The site on this bacterial NIL domain-containing protein posed a problem of grip. Much of it was a helical surface rich in alanine, whose methyl side chains offer little to hold and cannot form hydrogen bonds. Around it lay a few aromatic rings, several charged side chains and a strand with accessible backbone. The binder was a nanobody of 116 residues.

Target sequence: MTNARFHLTFPEHLISEPVIHRVGKDFGLVTNIRRANIEERHGWVILEVDGTDEAIAAAAAWLASQGVQVDRLEA

Starting nanobody sequence: QLQLVESGGGLVQAGGSLRLSCTASGSVDEAGWFRQGPGKEREFVAYINSSRGSTYYADSVKGRFTISRDNAKNTLYLQMNSLKSEDTAVYYCAAFRQTGTFRAVWGKGTRVTVSS

All structures and outcomes here were computed, and none was measured. Residues are numbered sequentially along each chain, without an antibody numbering scheme. Each candidate carried one binder mutation and was compared with the parent sequence, meaning the best design up to that point.

## Candidate 1: Tyr47 to Asp

Binder Tyr47, at the start of the CDR2 region, lay against target Ala57, Ala58 and Ala61. The predicted verdict on aspartate was that it strongly destabilized binding. The candidate could not be placed on the target with confidence, so its contacts were unknown. A short, charged side chain was probably a poor substitute for a ring covering methyl groups.

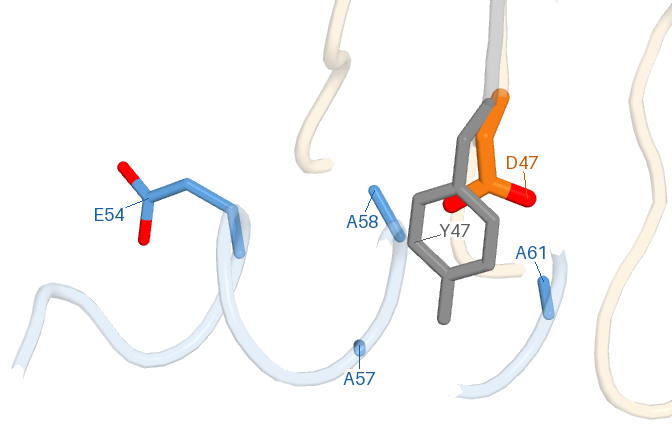
Tyr47 to Asp, laid onto the parent's pose, with the old side chain in gray, the new one in orange and target Glu54, Ala57, Ala58 and Ala61 in blue. In every panel, a dashed line is a polar contact in that particular model; the discussion ignores those that don't recur across predictions.

## Candidate 2: Glu30 to Phe

Binder Glu30, in CDR1, only grazed target Ala57. Mutation to phenylalanine yielded a looser binder in the prediction. No reliable bound arrangement emerged, which left no contacts to explain the loss, and Glu30 stayed.

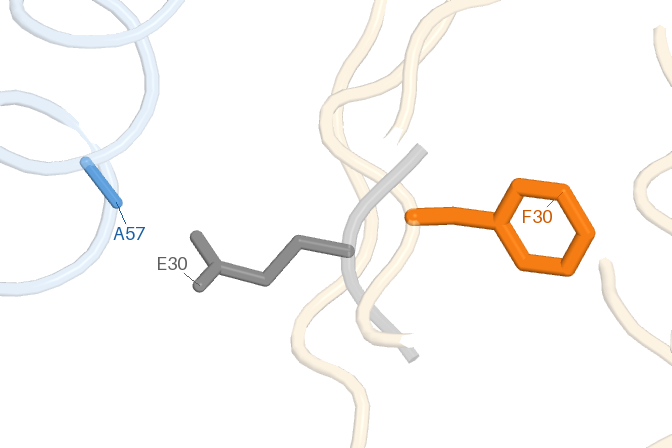
Glu30 to Phe, beside target Ala57.

## Candidate 3: Gln98 to Trp

Binder Gln98, in CDR3, made only marginal contact with target Arg72. Compared with the parent sequence, tryptophan was predicted to enhance affinity, and it was carried forward.

The indole rested against target Phe6, Ala60, Val70 and Arg72, spanning helix and strands. It probably buried nonpolar surface that glutamine had left uncovered. Elsewhere, binder Gly100 gained a backbone hydrogen bond with target Arg72, binder Ser54 gained a hydrogen bond to target Glu54, and binder Tyr47 traded contact with target Ala58 for Glu54. Binder Glu41 also no longer sat near the like charge of target Glu17. These shifts may have contributed.

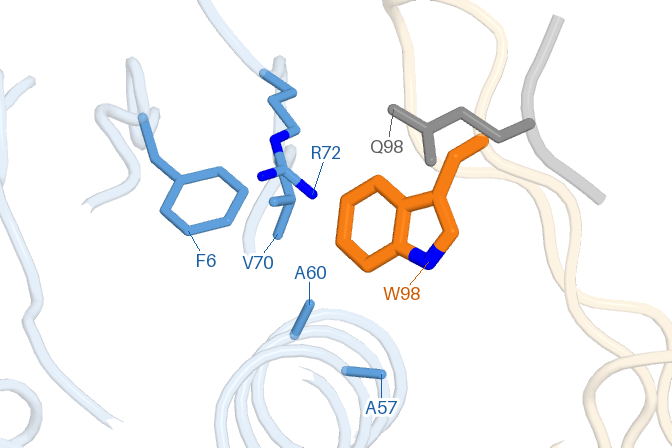
Gln98 to Trp, with the old binder laid onto the new pose, among target Phe6, Ala57, Ala60, Val70 and Arg72.

## Candidate 4: Phe102 to Leu

Binder Phe102, also in CDR3, touched target Ala60, Ala61, Ala64 and Val70, and its backbone was hydrogen-bonded to that of Val70. The candidate with leucine was a stronger predicted hit and became the parent sequence.

Leucine kept the backbone bond but packed against only Ala60 and Ala64. Binder Tyr47 regained target Ala58, while binder Ser54 lost its hydrogen bond to target Glu54. The contacts did not readily explain the gain, although a smaller side chain may have fitted more easily alongside binder Trp98.

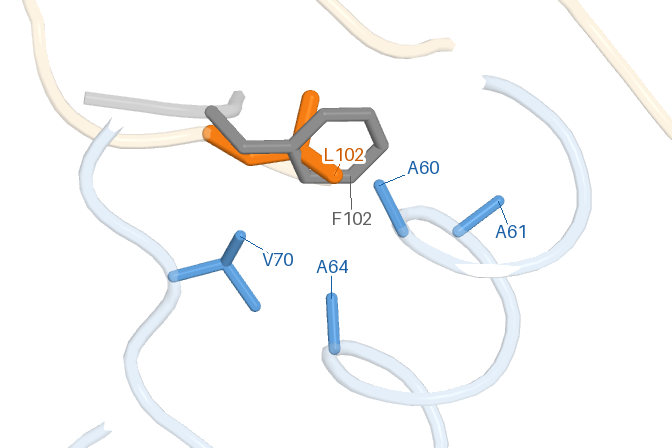
Phe102 to Leu, facing target Ala60, Ala61, Ala64 and Val70.

## Candidate 5: Trp98 to Tyr

Binder Trp98 covered target Phe6, Ala60, Val70 and Arg72. With tyrosine there, the modelled nanobody appeared to bind less tightly, so tryptophan was retained. Tyrosine reached Phe6 and Arg72 but lost Ala60 and Val70, although binder Leu102 picked up the valine. A single ring was probably too small to span this patch.

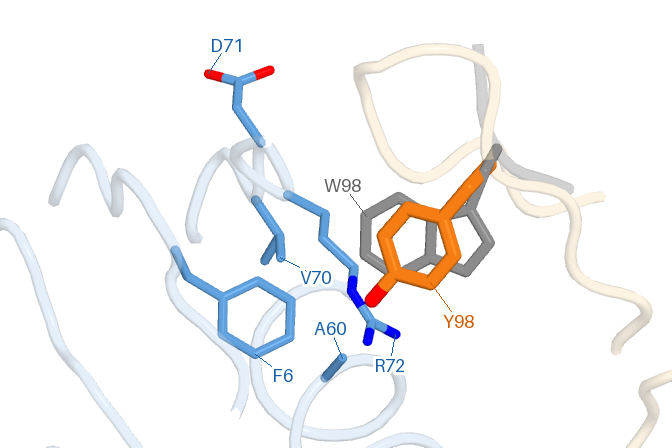
Trp98 to Tyr, with target Phe6, Ala60, Val70, Asp71 and Arg72.

## Candidate 6: Tyr47 to Gln

In the parent sequence, binder Tyr47 now rested on target Ala57 and Ala58. The computed effect of glutamine on binding was strongly unfavorable. Glutamine formed a hydrogen bond to the backbone of Ala57, and binder Thr101 gained packing against target Asp71, but the packing on both alanines was gone. Since a neutral residue fared badly too, aspartate's charge was unlikely to be the whole explanation, and loss of the ring was the likelier common cause.

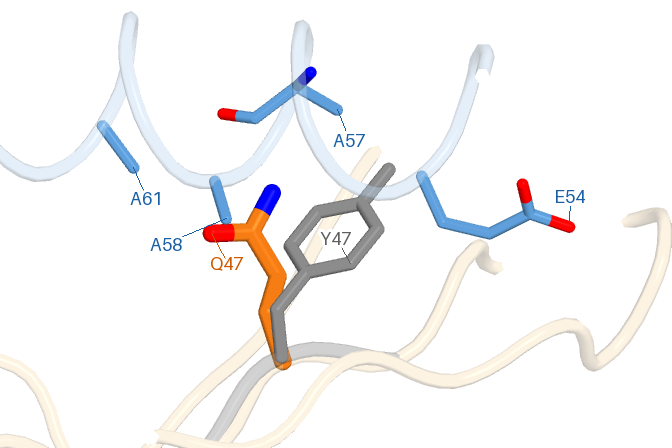
Tyr47 to Gln, over target Glu54, Ala57, Ala58 and Ala61.

## Candidate 7: Tyr56 to Arg

Binder Tyr56, on the strand leaving the CDR2 loop, sat among target Phe27, Glu54, Ala55 and Ala58 and made a hydrogen bond to the Phe27 backbone. Arginine was judged in the prediction to be strongly destabilizing for binding. It kept the same partners and a hydrogen bond to the same backbone, so the contacts alone did not explain the loss. A flexible, charged chain may have paid more in lost motion and hydration to fill the space of a rigid ring.

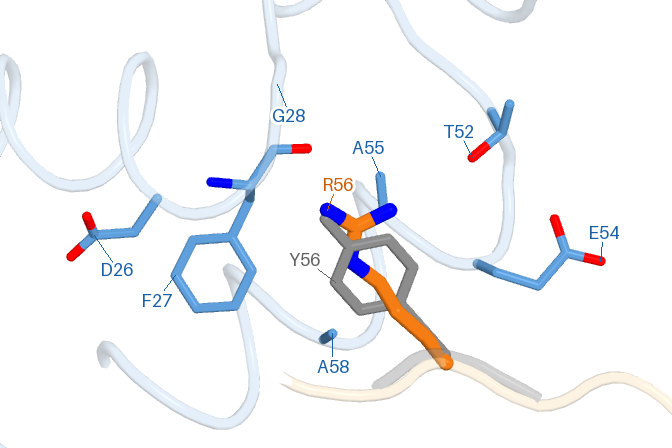
Tyr56 to Arg, among target Asp26, Phe27, Gly28, Thr52, Glu54, Ala55 and Ala58.

## Candidate 8: Tyr56 to Leu

Leucine replaced the same binder tyrosine, which bridged target Phe27 and the alanine-rich helix. This mutation was expected to yield a much looser binder. Leucine still touched target Glu54 and Ala55, but lost Ala58 and both interactions with Phe27. New contacts from binder Arg52, Ser54 and Thr101 to target Asp53, Glu54 and Asp71, respectively, did not compensate. Hydrophobicity without tyrosine's reach and shape seemed insufficient.

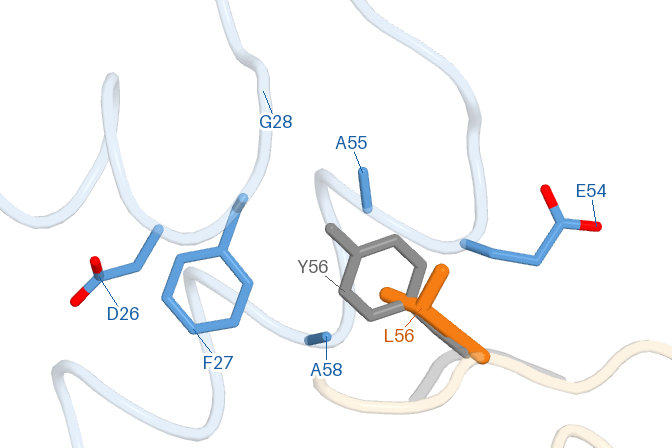
Tyr56 to Leu, with target Asp26, Phe27, Gly28, Glu54, Ala55 and Ala58.

## Candidate 9: Gly100 to Ser

Binder Gly100, in CDR3, shared a backbone hydrogen bond with target Arg72. Serine was predicted to roughly preserve affinity, and the parent sequence stood. The bond persisted, as was reasonable for an interaction that used no side chain.

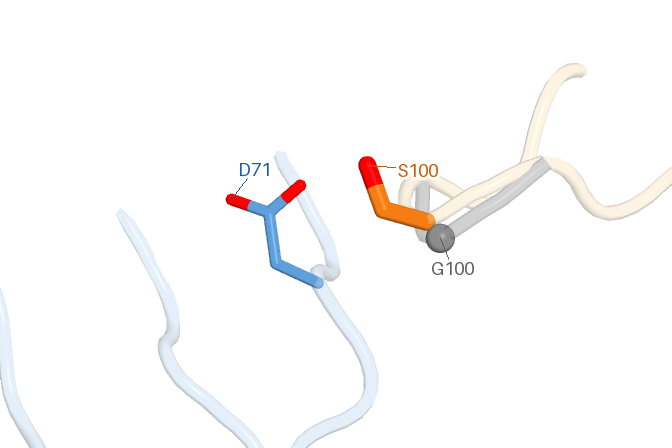
Gly100 to Ser, near target Asp71.

## Candidate 10: Ser50 to Trp

Binder Ser50, in CDR2, had no consistent contact with the target. The tryptophan candidate came out as a stronger predicted hit, and Trp50 joined Trp98 and Leu102 in the parent sequence.

Tryptophan made no lasting contact either. Nearby, binder Ser54 regained its hydrogen bond to target Glu54, and binder Arg52 lost its salt bridge with target Asp53. An indirect effect on the shape of the loop was possible, but the contacts did not establish a cause.

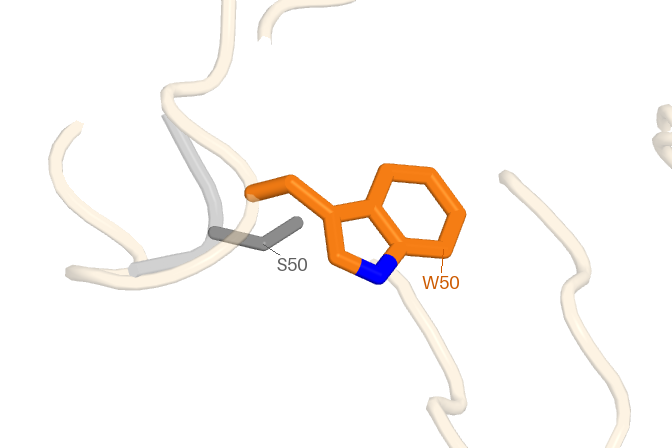
Ser50 to Trp, with no target residue close enough to be drawn.

## Candidate 11: Tyr56 to Ala

In the new parent sequence, binder Tyr56 still contacted target Phe27, Glu54, Ala55 and Ala58 and bonded to the Phe27 backbone. With alanine, the modelled binder appeared to hold the target far less tightly. Only the Glu54 contact survived, and binder Tyr47 also lost target Ala58. Removing the ring probably left a gap and disturbed the neighboring tyrosine.

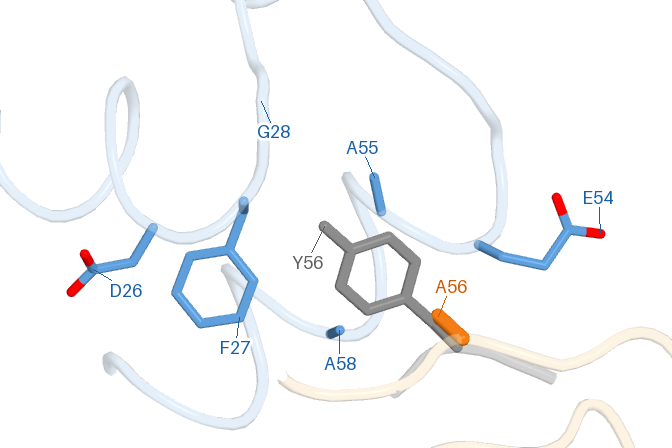
Tyr56 to Ala, facing target Asp26, Phe27, Gly28, Glu54, Ala55 and Ala58.

## Candidate 12: Tyr56 to Ser

Serine, which also bears a hydroxyl, took the place of binder Tyr56 between target Phe27 and the helix. Its predicted effect on binding was strongly unfavorable. Like alanine, it touched only target Glu54, and binder Tyr47 again lost target Ala58. A hydroxyl so close to the main chain presumably could not reach Phe27.

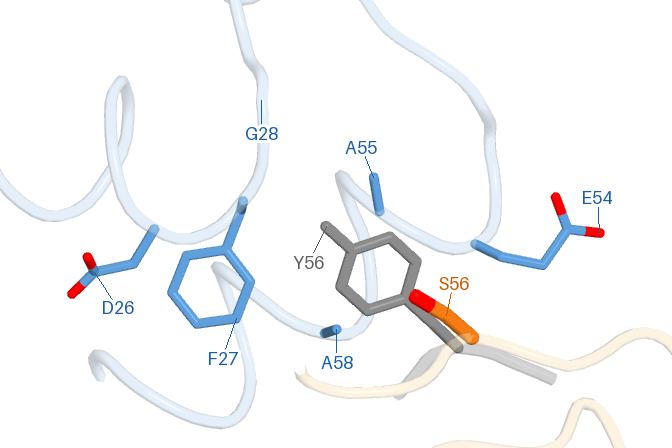
Tyr56 to Ser, beside target Asp26, Phe27, Gly28, Glu54, Ala55 and Ala58.

## Candidate 13: Arg52 to His

By this stage, binder Arg52 in CDR2 merely brushed target Asp53 and Glu54. The computed verdict on histidine was about neutral for binding, and arginine was kept. Histidine made no persistent target contact. With the salt bridge already gone, there was probably little to lose.

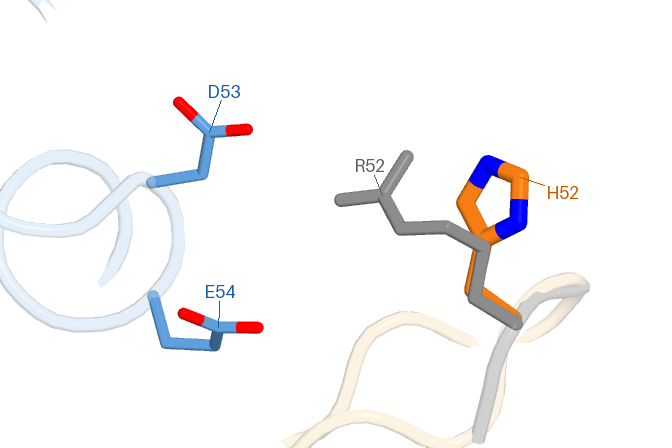
Arg52 to His, near target Asp53 and Glu54.

## Candidate 14: Ser54 to Arg

Binder Ser54, in CDR2, lay against target Glu54 and formed a hydrogen bond with it. Arginine yielded a binder predicted to be roughly equivalent to the parent sequence, and it was not adopted. It lost the hydrogen bond and only skimmed the glutamate. Either that bond was worth little, or attraction between the opposite charges offset its loss.

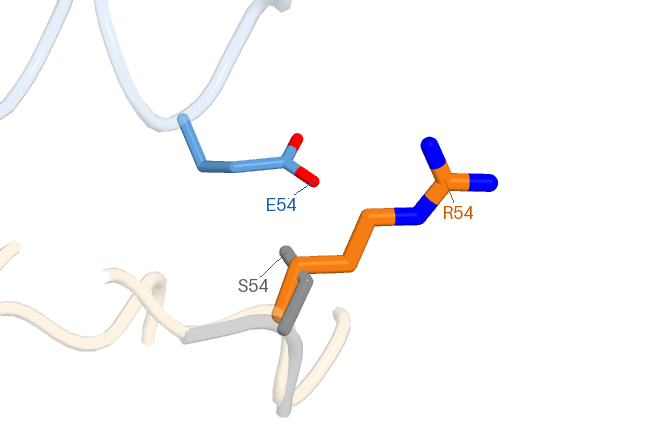
Ser54 to Arg, next to target Glu54.

## Candidate 15: Phe96 to Tyr

Binder Phe96, near the base of CDR3, pressed against target Ala61. Tyrosine was predicted to reduce affinity relative to the parent sequence. The Ala61 contact remained, so no lost partner accounted for the result. The added hydroxyl may have been crowded, or shielded from water without a hydrogen bond in return.

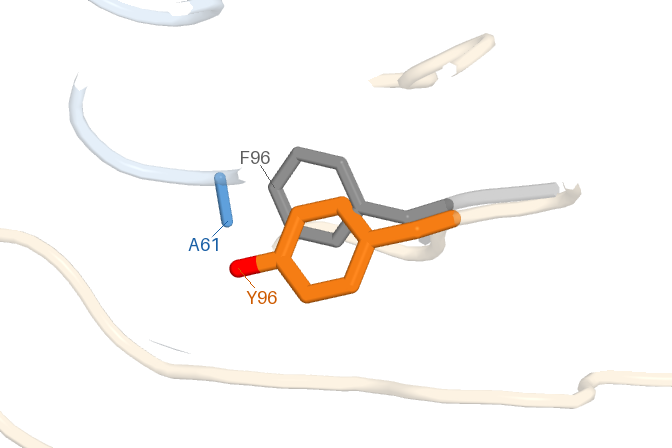
Phe96 to Tyr, against target Ala61.

## Candidate 16: Gly100 to Arg

Binder Gly100 still met target Arg72 backbone to backbone. With arginine, the modelled nanobody appeared to bind about as tightly, and glycine stayed. The hydrogen bond was again intact. Together with the serine result, this suggested that a side chain here had room but added little.

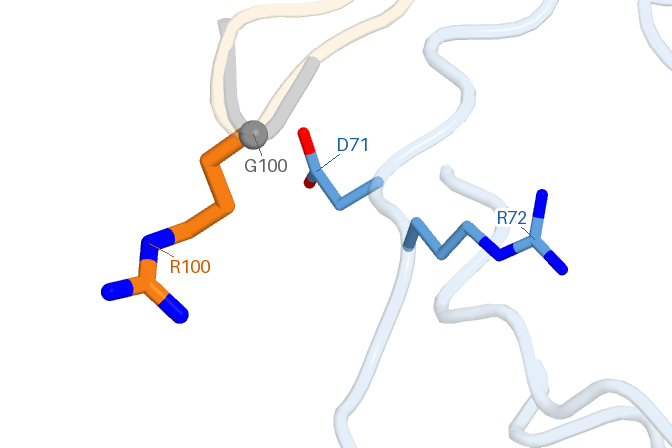
Gly100 to Arg, alongside target Asp71 and Arg72.

## Candidate 17: Tyr47 to Arg

Binder Tyr47 now lay across target Glu54, Ala57 and Ala58. With arginine, binding appeared far weaker in the prediction, and the candidate's position on the target was too uncertain to assign contacts. Despite the acidic residues nearby, a positive charge did not stand in for tyrosine. As with aspartate and glutamine, the likely cause was loss of a flat ring over the alanines.

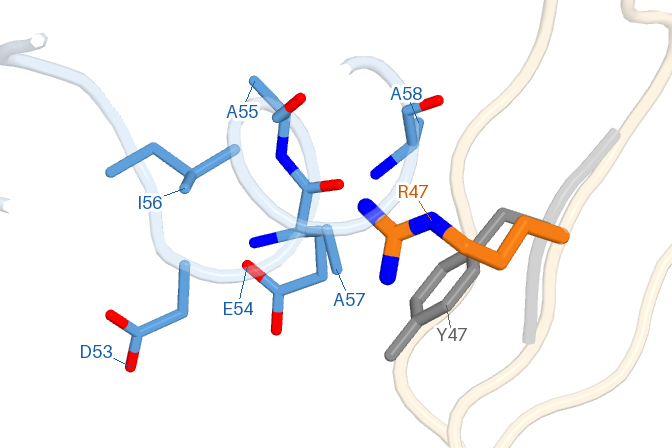
Tyr47 to Arg, laid onto the parent's pose, with target Asp53, Glu54, Ala55, Ile56, Ala57 and Ala58.

## The resulting design

The best design overall was candidate 10, which combined Gln98 to Trp, Phe102 to Leu and Ser50 to Trp. It was predicted to bind far better than the starting nanobody, and its interface was modelled with confidence.

Final sequence: QLQLVESGGGLVQAGGSLRLSCTASGSVDEAGWFRQGPGKEREFVAYINWSRGSTYYADSVKGRFTISRDNAKNTLYLQMNSLKSEDTAVYYCAAFRWTGTLRAVWGKGTRVTVSS

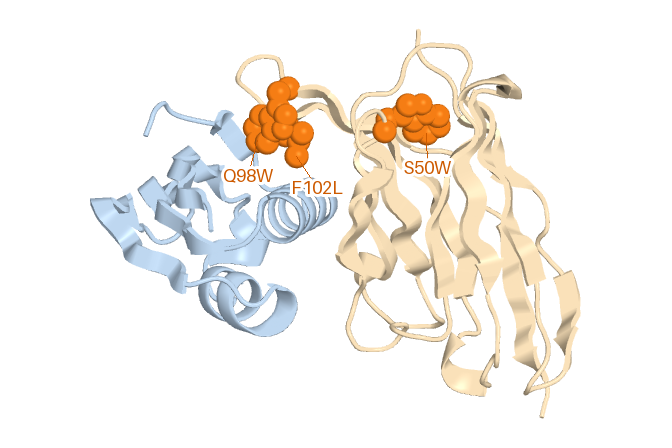
The whole final complex, with the target in pale blue, the binder in pale orange and the side chains that differ from the start as orange spheres.

## What the predictions favored

The predictions favored aromatic rings laid over the target's alanine-rich helix. Binder Tyr47 and Tyr56 were the least tolerant positions tested, and every replacement brought a large predicted loss. Tyr56 combined ring packing with a hydrogen bond to the backbone of target Phe27. Binder Phe34, Phe44 and Trp106 extended the covered surface toward target Trp62 and Ser65, while binder Glu41 paired with target Arg22, although none of these was mutated.

In CDR3, the preferred side chains were phenylalanine at 96, tryptophan at 98 to span target Phe6, Ala60, Val70 and Arg72, and leucine over phenylalanine at 102. The backbones of binder residues 100 and 102 bonded to the target strand at Arg72 and Val70. In CDR2, Trp50 was favored for reasons that remained unclear. Binder positions 52, 54 and 100 accepted the mutations tried without clear gain.

The predictions argued against replacing either tyrosine with a non-aromatic residue, even one that offered a hydrogen bond or a complementary charge. They also disfavored a smaller ring at binder position 98, an added hydroxyl at 96 and phenylalanine at 30.